# Fitting a minibinder to a dUTP diphosphatase

The surface covered by this binder is a patch of strands and neighbouring loops on a dUTP diphosphatase from Roseobacteraceae. It offers a mixture of polar side chains, nonpolar side chains and accessible backbone. The binder is a helical miniprotein of 65 residues.

Target sequence: MKSVDVKVTNPRLFELGGLPKRATDGSAGYDVAACIERQVMMFPGQTHTFELGFSVAIKDPRWGLFFLPRSGLGINAGIILSNSIGLIDSDYRGGLKLSLWNRNPAGNEPFTIGPGDRVGQMLFLPIGLPALNLVEEFEDETARGTGGLGSTGIGRLTV

Starting binder sequence: PTPEDYQELQIYFENAFEEKYEEEVGEFDPAYLYNPEFSLENDEISQDVDEEAEEFLKKLVEEKQ

Predicted complex (target, then binder):
Amino acid sequence: MKSVDVKVTNPRLFELGGLPKRATDGSAGYDVAACIERQVMMFPGQTHTFELGFSVAIKDPRWGLFFLPRSGLGINAGIILSNSIGLIDSDYRGGLKLSLWNRNPAGNEPFTIGPGDRVGQMLFLPIGLPALNLVEEFEDETARGTGGLGSTGIGRLTV
Amino acid sequence: PTPEDYQELQIYFENAFEEKYEEEVGEFDPAYLYNPEFSLENDEISQDVDEEAEEFLKKLVEEKQ
């Protein structure tokens, strides 16, 4: 994908750093900022949904937009995405939002998010859209067999 | 500040938020602070209450000196 159309949904975005940017040429994601007027205090257990100030038109169903936590917020401050990962379908045109959850236990200091603070990251990934063929049995055997959940299990039907 | 001070601060914040919400919007459910669907409706109320909460914490800590 060479480009994506972006529409500004909140003009405050221009005062808060503009469109998302990659921090370096090697960055996998684009930093997204809280498009808010004043700071928001998030206490342990609370959630807050932030507008990002823009929307996108992906237009190609072979691509998806994914939101991920900012590692510093998640690891150091305990501020993570309420839905773990945001997945935006190629036909979604609404304003983009990021819901954060303060996962720290009670008695911890609240975390404050201010206007233009980087609250997450996003990236565009190609996605597979295979047809799903219902079968009764698989035709092959593998070393993993039916072993899941970190097991190297042996699912053998023959000697 | 102590973990107990932050717990008192959170109780103060949630009570102040509820009061302001009931004045400006209507009936309040505490789940509004913990349900992401309502966060956008609450931004202005949260911001007003943040300043009160910071002053409350400052006074709480000063009283222990």
């Amino acid at each position: 994908m060479k480009s994506v159309d972006v529409k500004v949904t909140n003009p405050r975005l221009f005062e808060l750093g503009g469109l998302p940017k990659r921090a370096t040429d090697g960055s996998a994601g684009y930093d997204v900022a809280a498009c808010i007027e004043r700071q928001v205090m998030m206490f342990p257990g609370q959630t807050h949904t932030f507008e990002l100030g823009f929307s996108v038109a992906i237009k190609d169903p072979r691509w998806g937009l994914f939101f991920l936590p900012r590692s510093g917020l998640g690891i150091n401050a305990g501020i993570i995405l309420s839905n773990s990962i945001g997945l935006i379908d190629s036909d979604y045109r609404g304003g983009l939002k990021l819901s954060l959850w303060n996962r720290n236990p009670a008695g911890n200091e609240p975390f404050t998010i201010g206007p233009g603070d980087r609250v997450g990251q996003m990236l565009f990934l190609p996605i597979g859209l295979p047809a799903l063929n219902l079968v009764e049995e698989f035709e092959d055997e593998t070393a993993r067999g039916t072993g899941g959940l970190g097991s190297t299990g042996i699912g053998r039907l023959t000697v | 500040p102590t973990p107990e001070d932050y717990q008192e601060l959170q109780i103060y914040f949630e009570n102040a938020f509820e009061e302001k919400y009931e004045e400006e919007v209507g009936e309040f459910d505490p789940a509004y602070l913990y349900n992401p669907e309502f966060s956008l409706e609450n931004d202005e109320i949260s911001q007003d209450v943040d300043e009160e909460a910071e002053e409350f914490l400052k006074k709480l800590v000063e009283e222990k000196q």

All structures and outcomes here come from computation, and none has been measured in an experiment.

At the start, binder helix 1 lies against target Phe43 and the loop from Gly107 to Pro110. Helix 2 meets target Gly45 to Thr47, and helix 3 reaches target Arg38, Gln39, Met41 and Thr49. Each candidate makes substitutions in the parent sequence, meaning the best binder so far.

## 1. Asp43Leu

What happens when Asp43Leu puts a nonpolar side chain in binder helix 3?

Prediction: The candidate underperforms in silico and is set aside. Binder Asp43 only grazes target Ile36 and His48, yet with leucine the binder cannot be placed reliably. Such faint contacts do not explain the loss.

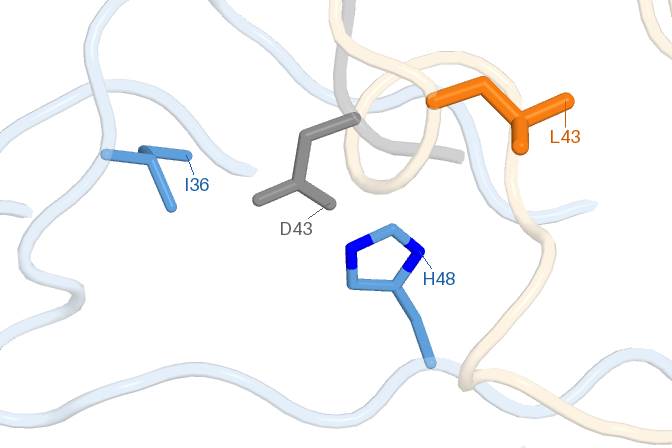
Asp43Leu is overlaid on the parent pose, with the old side chain gray, the new one orange, and target Ile36 and His48 blue. Only one of the repeated predictions is pictured each time, with dashes for its possible hydrogen bonds; the text counts only contacts that most of the models share.

## 2. Glu54Thr

How does Glu54Thr, farther along helix 3, compare with the parent sequence?

Prediction: The two come out about level, so the parent sequence stays. Binder Glu54 hydrogen-bonds to target Gln39 and rests against Met41, whereas threonine scarcely reaches either. A new hydrogen bond from binder Ser39 to target Thr49 may compensate, or the old contacts may contribute little.

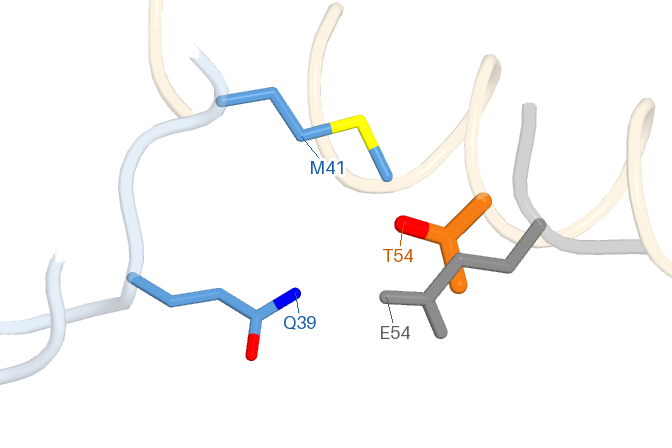
Glu54Thr is shown beside target Gln39 and Met41.

## 3. Phe13Leu

Phe13Leu trades an aromatic side chain in helix 1 for an aliphatic one. What follows?

Prediction: The modelled interaction gets weaker, and Phe13 is kept. Its ring lies against target Phe43, while the leucine variant has no dependable pose. Leucine probably offers the target's ring a poorer packing surface.

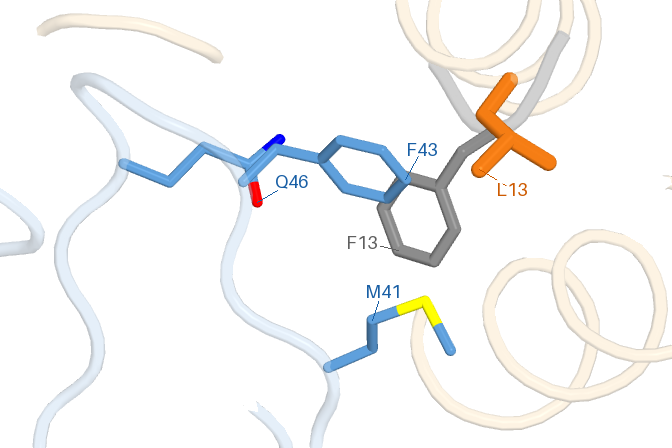
Phe13Leu appears with target Met41, Phe43 and Gln46.

## 4. Gln10Val

What is the effect of Gln10Val in helix 1?

Prediction: This candidate comes out far behind and is dropped. Binder Gln10 both leans on target Phe43 and hydrogen-bonds to the backbone of Pro44. The variant's placement is uncertain, but valine cannot form that bond and its branching suits helices poorly, so either could contribute.

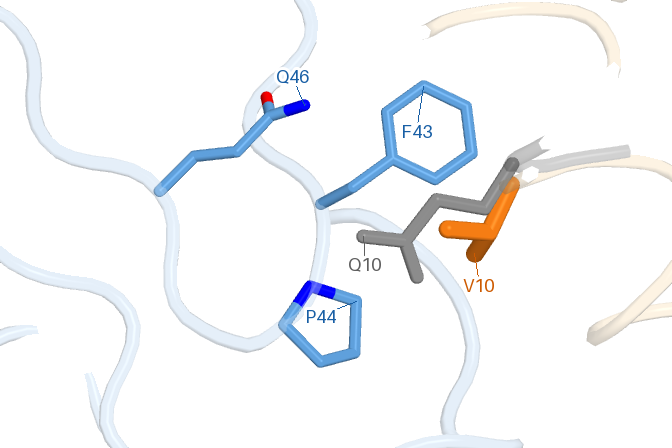
Gln10Val is superimposed on the parent pose near target Phe43, Pro44 and Gln46.

## 5. Tyr6Met

How does the binder respond to Tyr6Met, near the start of helix 1?

Prediction: It underperforms by a wide margin in silico, so Tyr6 stays. The tyrosine spreads across target Gly107, Asn108, Glu109 and Pro110. No convincing arrangement emerges with methionine, perhaps because a flexible chain cannot cover this loop as a broad ring does.

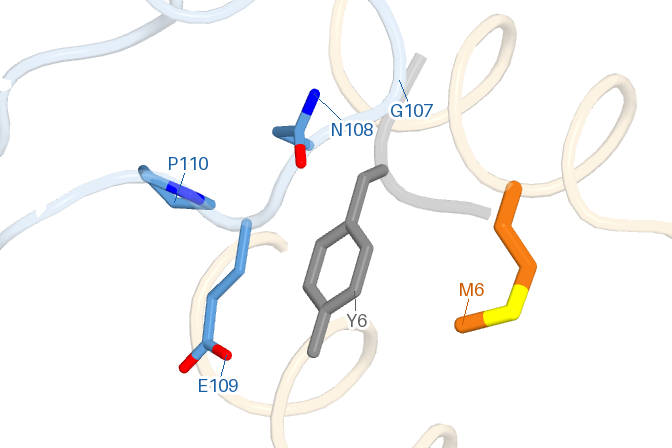
Tyr6Met is laid onto the parent pose beside the target loop from Gly107 to Pro110.

## 6. Tyr6Lys

What if Tyr6Lys puts a positive charge at the same position?

Prediction: The modelled interaction becomes much weaker, and lysine is discarded. It could in principle pair with target Glu109, but the tyrosine's loop contacts give way to an unresolved binding mode. Shape seems to matter more here than an opposite charge.

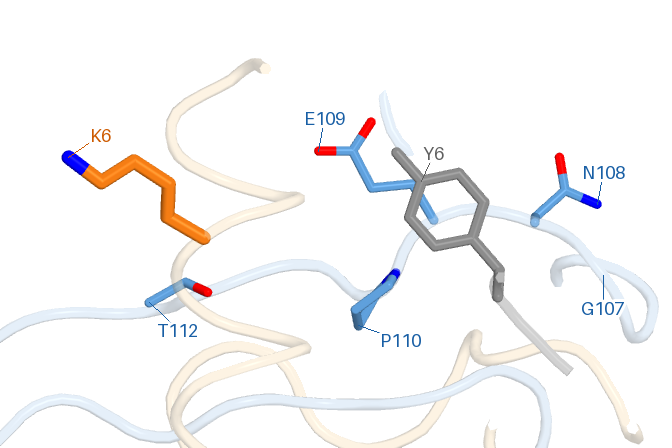
Tyr6Lys is overlaid on the parent pose with target Gly107 to Pro110 and Thr112.

## 7. Gln7Arg and Gln10Ile

How do Gln7Arg and Gln10Ile fare together in helix 1?

Prediction: The pair falls far behind, and neither is kept. In the parent sequence, Gln7 touches target Gly107 and Gln10 engages target Phe43 and Pro44; the new contacts cannot be assigned with confidence. Isoleucine shares valine's inability to bond to the Pro44 backbone, though its effect cannot be separated from arginine's.

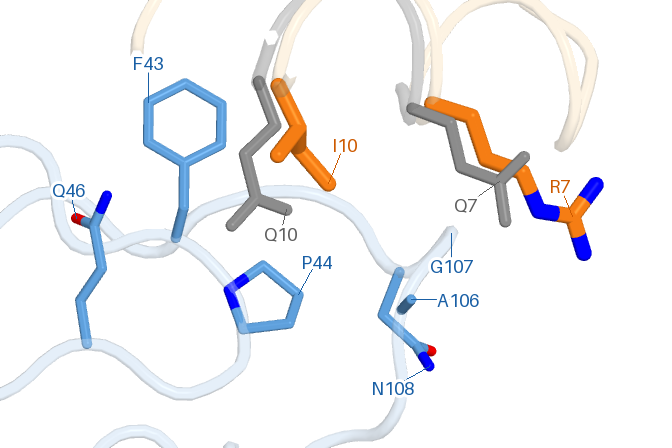
Gln7Arg and Gln10Ile are set on the parent pose near target Phe43, Pro44 and Gly107.

## 8. Glu14Asp

Glu14Asp keeps a negative charge in helix 1 on a shorter side chain. What results?

Prediction: Aspartate underperforms in silico, leaving Glu14 in place. The glutamate hydrogen-bonds to target Gln46, while the variant finds no well-defined position on the target. A plausible reading is that this bond needs the longer reach.

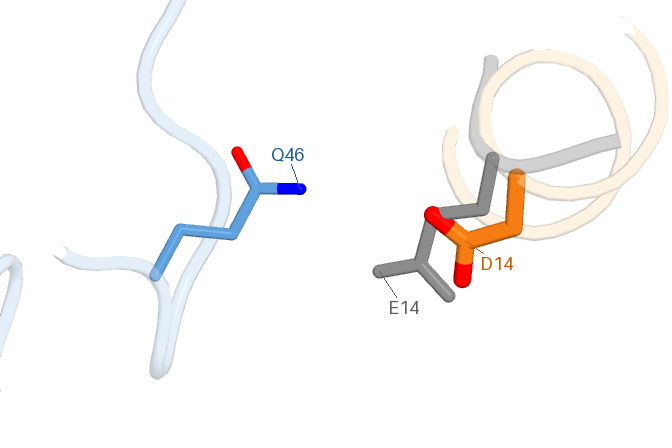
Glu14Asp is drawn next to target Gln46.

## 9. Gln10Ile and Leu33Tyr

What comes of combining Gln10Ile with Leu33Tyr in helix 2?

Prediction: The modelled interaction weakens sharply, and both are dropped. Binder Leu33 sits against target Gln46 and shares a backbone-to-backbone hydrogen bond with Thr47. Tyrosine could in principle keep that bond, whereas isoleucine must give up Gln10's side-chain bond to target Pro44. With no trustworthy pose and no test of either alone, each one's share is unknown.

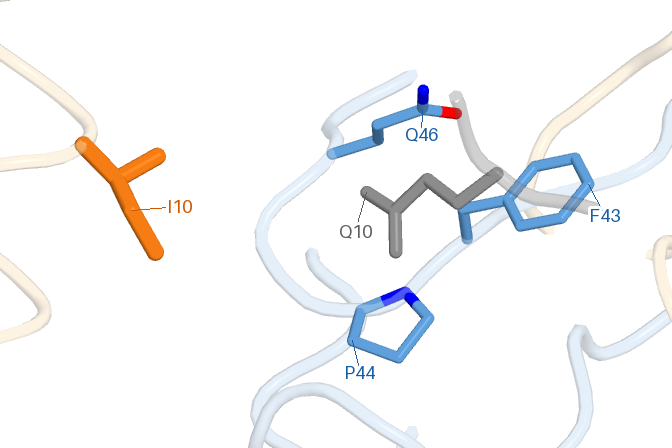
Gln10Ile is superimposed on the parent pose beside target Phe43, Pro44 and Gln46.

## 10. Tyr6His

How does a different aromatic ring, introduced by Tyr6His, perform?

Prediction: Histidine comes out far behind tyrosine and is not retained. The parent's contact with target Gly107 to Pro110 has no reliable counterpart in the variant. Taken with methionine and lysine, this suggests that the loop needs a large ring, and that a smaller, more polar one is insufficient.

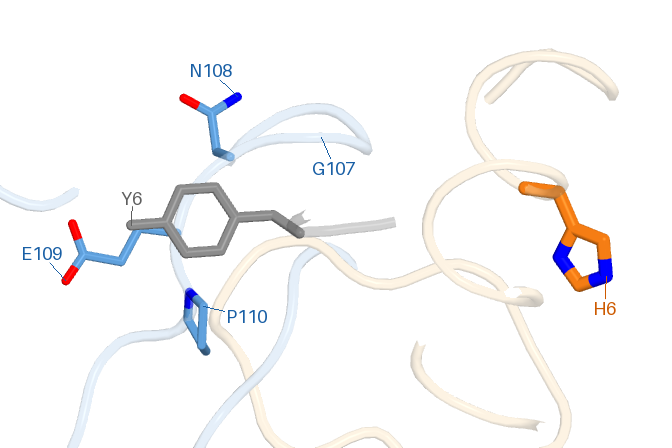
Tyr6His is placed on the parent pose against target Gly107, Asn108, Glu109 and Pro110.

## 11. Gln10Phe

What happens when Gln10Phe places a ring near target Phe43?

Prediction: The candidate underperforms in silico, so Gln10 remains. Phenylalanine cannot reproduce the hydrogen bond to target Pro44. Contact between rings might explain why the loss is milder than with valine, but the pose is too uncertain to show it.

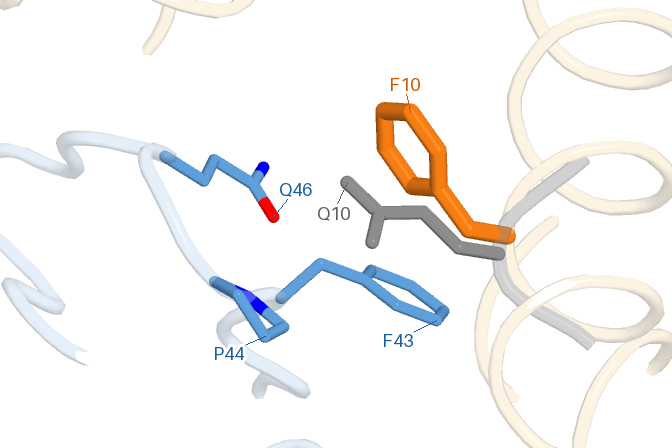
Gln10Phe is shown with target Phe43, Pro44 and Gln46.

## 12. Tyr6Asp and Gln47Asn

What is the joint effect of Tyr6Asp in helix 1 and Gln47Asn in helix 3?

Prediction: The modelled interaction is far weaker, and the parent sequence stands. Binder Tyr6 covers target Gly107 to Pro110, and binder Gln47 lies against target Arg38; where their replacements sit is unclear. Aspartate removes the ring and may repel target Glu109, although asparagine could also contribute.

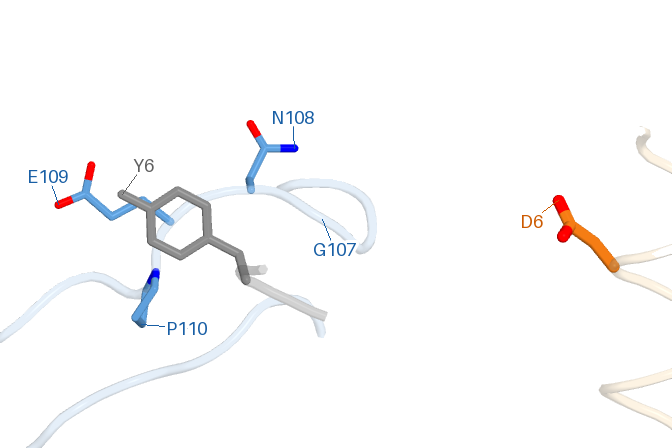
Tyr6Asp is overlaid on the parent pose alongside target Gly107 to Pro110.

## 13. Tyr34Trp

Tyr34Trp enlarges an aromatic side chain in helix 2. How does it compare?

Prediction: Tryptophan comes out behind and is set aside. Binder Tyr34 nestles against target Gly45 and Gln46, while the variant cannot be positioned with any assurance. The bulkier ring may fit poorly so close to the target strand.

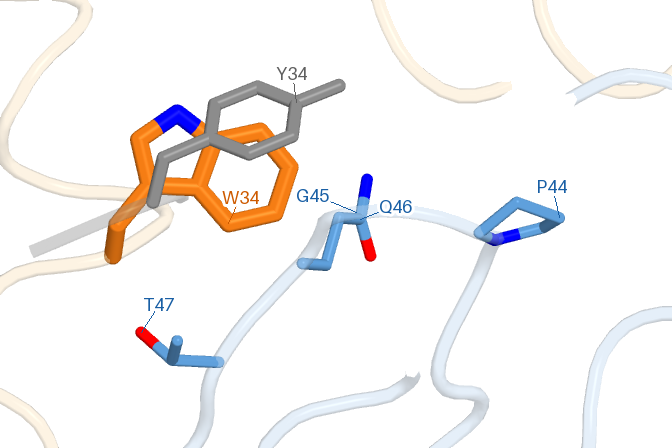
Tyr34Trp is laid onto the parent pose near target Pro44, Gly45, Gln46 and Thr47.

## 14. Glu44Asp and Ser46Tyr

What do Glu44Asp and Ser46Tyr do together in helix 3?

Prediction: They outperform the parent sequence in silico, and both are carried forward. Neither original residue has a lasting contact with the target. Now binder Asp44 forms a salt bridge with target Arg38, while binder Tyr46 lies against target Val40 and His48 and hydrogen-bonds to the histidine.

Binder Asp43 also gains contact with target Arg38 and a hydrogen bond to the backbone of Glu37. Charge pairing and the added ring surface could both help, so the credit belongs to the pair.

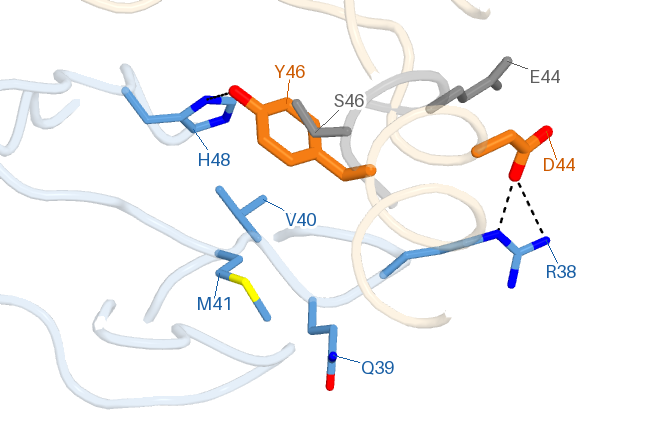
Glu44Asp and Ser46Tyr appear with target Arg38, Val40 and His48.

## 15. Gln10Met

On this new parent sequence, what is the effect of Gln10Met?

Prediction: The modelled interaction gets much weaker, and methionine is rejected. It preserves glutamine's contact with target Phe43 but loses the hydrogen bond to the Pro44 backbone. Binder Pro3 and Tyr6 also lose touch with target Gly107, as does binder Phe13 with target Met41.

New contacts from binder Ser39 to target His48 and Thr49, and from binder Leu40 to Thr49, do not make up the difference. Every replacement tried for Gln10 lacks a side-chain hydrogen-bond donor, which suggests that its bond helps seat helix 1.

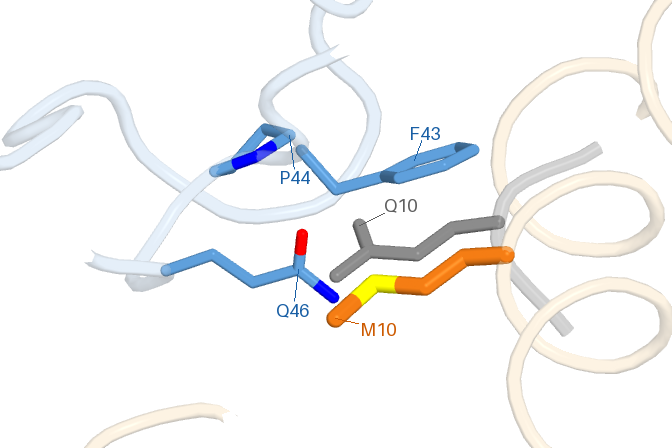
Gln10Met is drawn beside target Phe43, Pro44 and Gln46.

## 16. Asp50Ser

Asp50Ser exchanges a carboxylate in helix 3 for a small hydroxyl. What follows?

Prediction: This candidate comes out far ahead and becomes the parent sequence. In the preceding parent, Asp50 simply rests on target Met41. Serine fits against both Val40 and Met41 and hydrogen-bonds to the Met41 backbone, a kind of bond Asp50 makes in the starting design.

Elsewhere, binder Asp48 and Glu51 gain salt bridges with target Arg38, and binder Asp43 trades its hydrogen bond to target Glu37 for one to His48. Binder Asn35 loses a backbone bond to target Thr47, and binder Phe13 loses contact with Met41. The small, neutral side chain may let helix 3 settle more snugly.

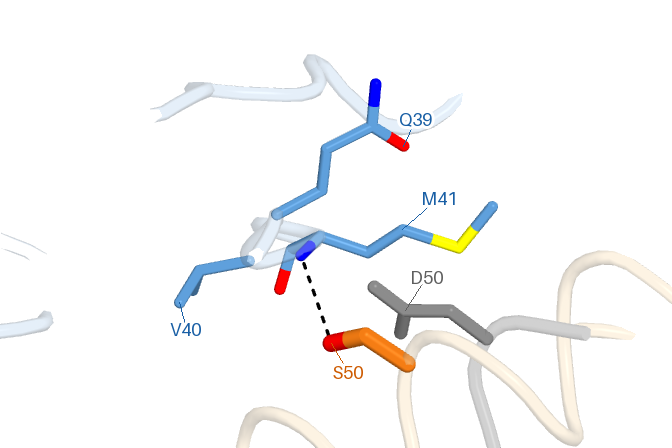
Asp50Ser is shown with target Gln39, Val40 and Met41.

## 17. Gln7Leu

How does Gln7Leu, a nonpolar substitution in helix 1, fare?

Prediction: The modelled interaction gets stronger, and Leu7 joins the parent sequence. Glutamine touches target Gly107, whereas leucine reaches Ala106 as well. Its hydrocarbon surface probably suits the alanine methyl group and the adjacent glycine.

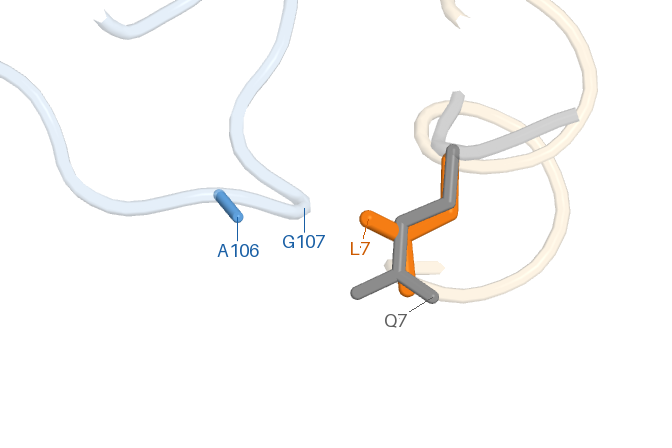
Gln7Leu appears next to target Ala106 and Gly107.

## 18. Gln47Asn

What does Gln47Asn in helix 3 do on its own?

Prediction: It underperforms in silico, so Gln47 is retained. In this parent sequence, the glutamine lies along target Arg38 and hydrogen-bonds to both its backbone and its side chain. Asparagine still touches Arg38 but bonds to the target Gln39 backbone instead, and binder Ser50 loses contact with target Val40. The shorter amide apparently cannot reach the same partners.

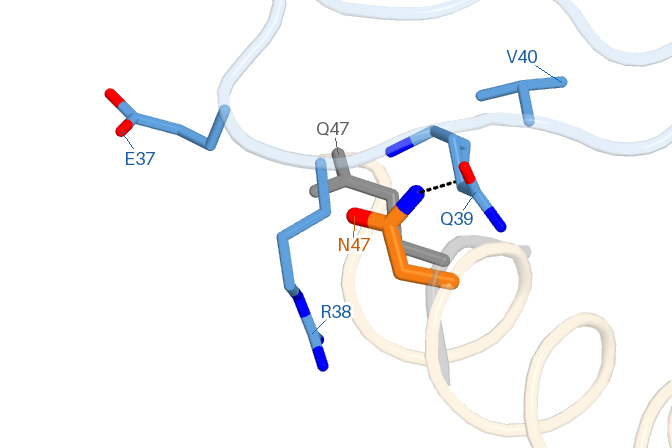
Gln47Asn is drawn with target Glu37, Arg38, Gln39 and Val40.

## The resulting design

Candidate 17 is the best overall, far ahead of the starting design in the prediction. It carries Gln7Leu, Glu44Asp, Ser46Tyr and Asp50Ser, and its interface is modelled with confidence.

Final binder sequence: PTPEDYLELQIYFENAFEEKYEEEVGEFDPAYLYNPEFSLENDDIYQDVSEEAEEFLKKLVEEKQ

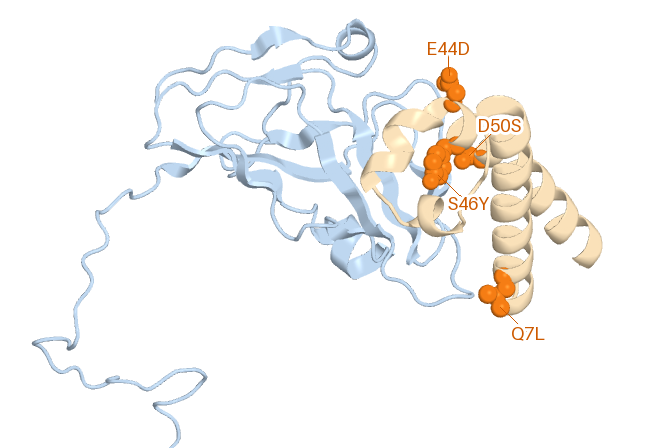
The final complex has the target in pale blue and the binder in pale orange, with orange spheres marking the side chains that differ from the start.

## What this target wants from a binder

In binder helix 1, the predictions favor a broad tyrosine ring at position 6 over the target's Gly107 to Pro110 loop, and a nonpolar leucine at 7 beside target Ala106. They favor glutamine at 10 to bond with the target Pro44 backbone, phenylalanine at 13 against target Phe43, and glutamate at 14 to reach target Gln46. In helix 2, Tyr34 is preferred to a larger ring.

In helix 3, they favor a small hydroxyl at position 50 next to target Val40 and Met41, and a full-length glutamine at 47 against target Arg38, which also pairs with binder Asp48 and Glu51. Binder Asp43 and Tyr46 meet target His48. Asp44 and Tyr46 are supported only as a pair, and the Asp44 salt bridge is absent from the final interface. Position 54 tolerates threonine in the starting design.

The changes to avoid, according to these predictions, are replacing the large rings at binder positions 6 and 13, making positions 10 or 43 nonpolar, enlarging position 34, and shortening the polar side chains at 14 or 47.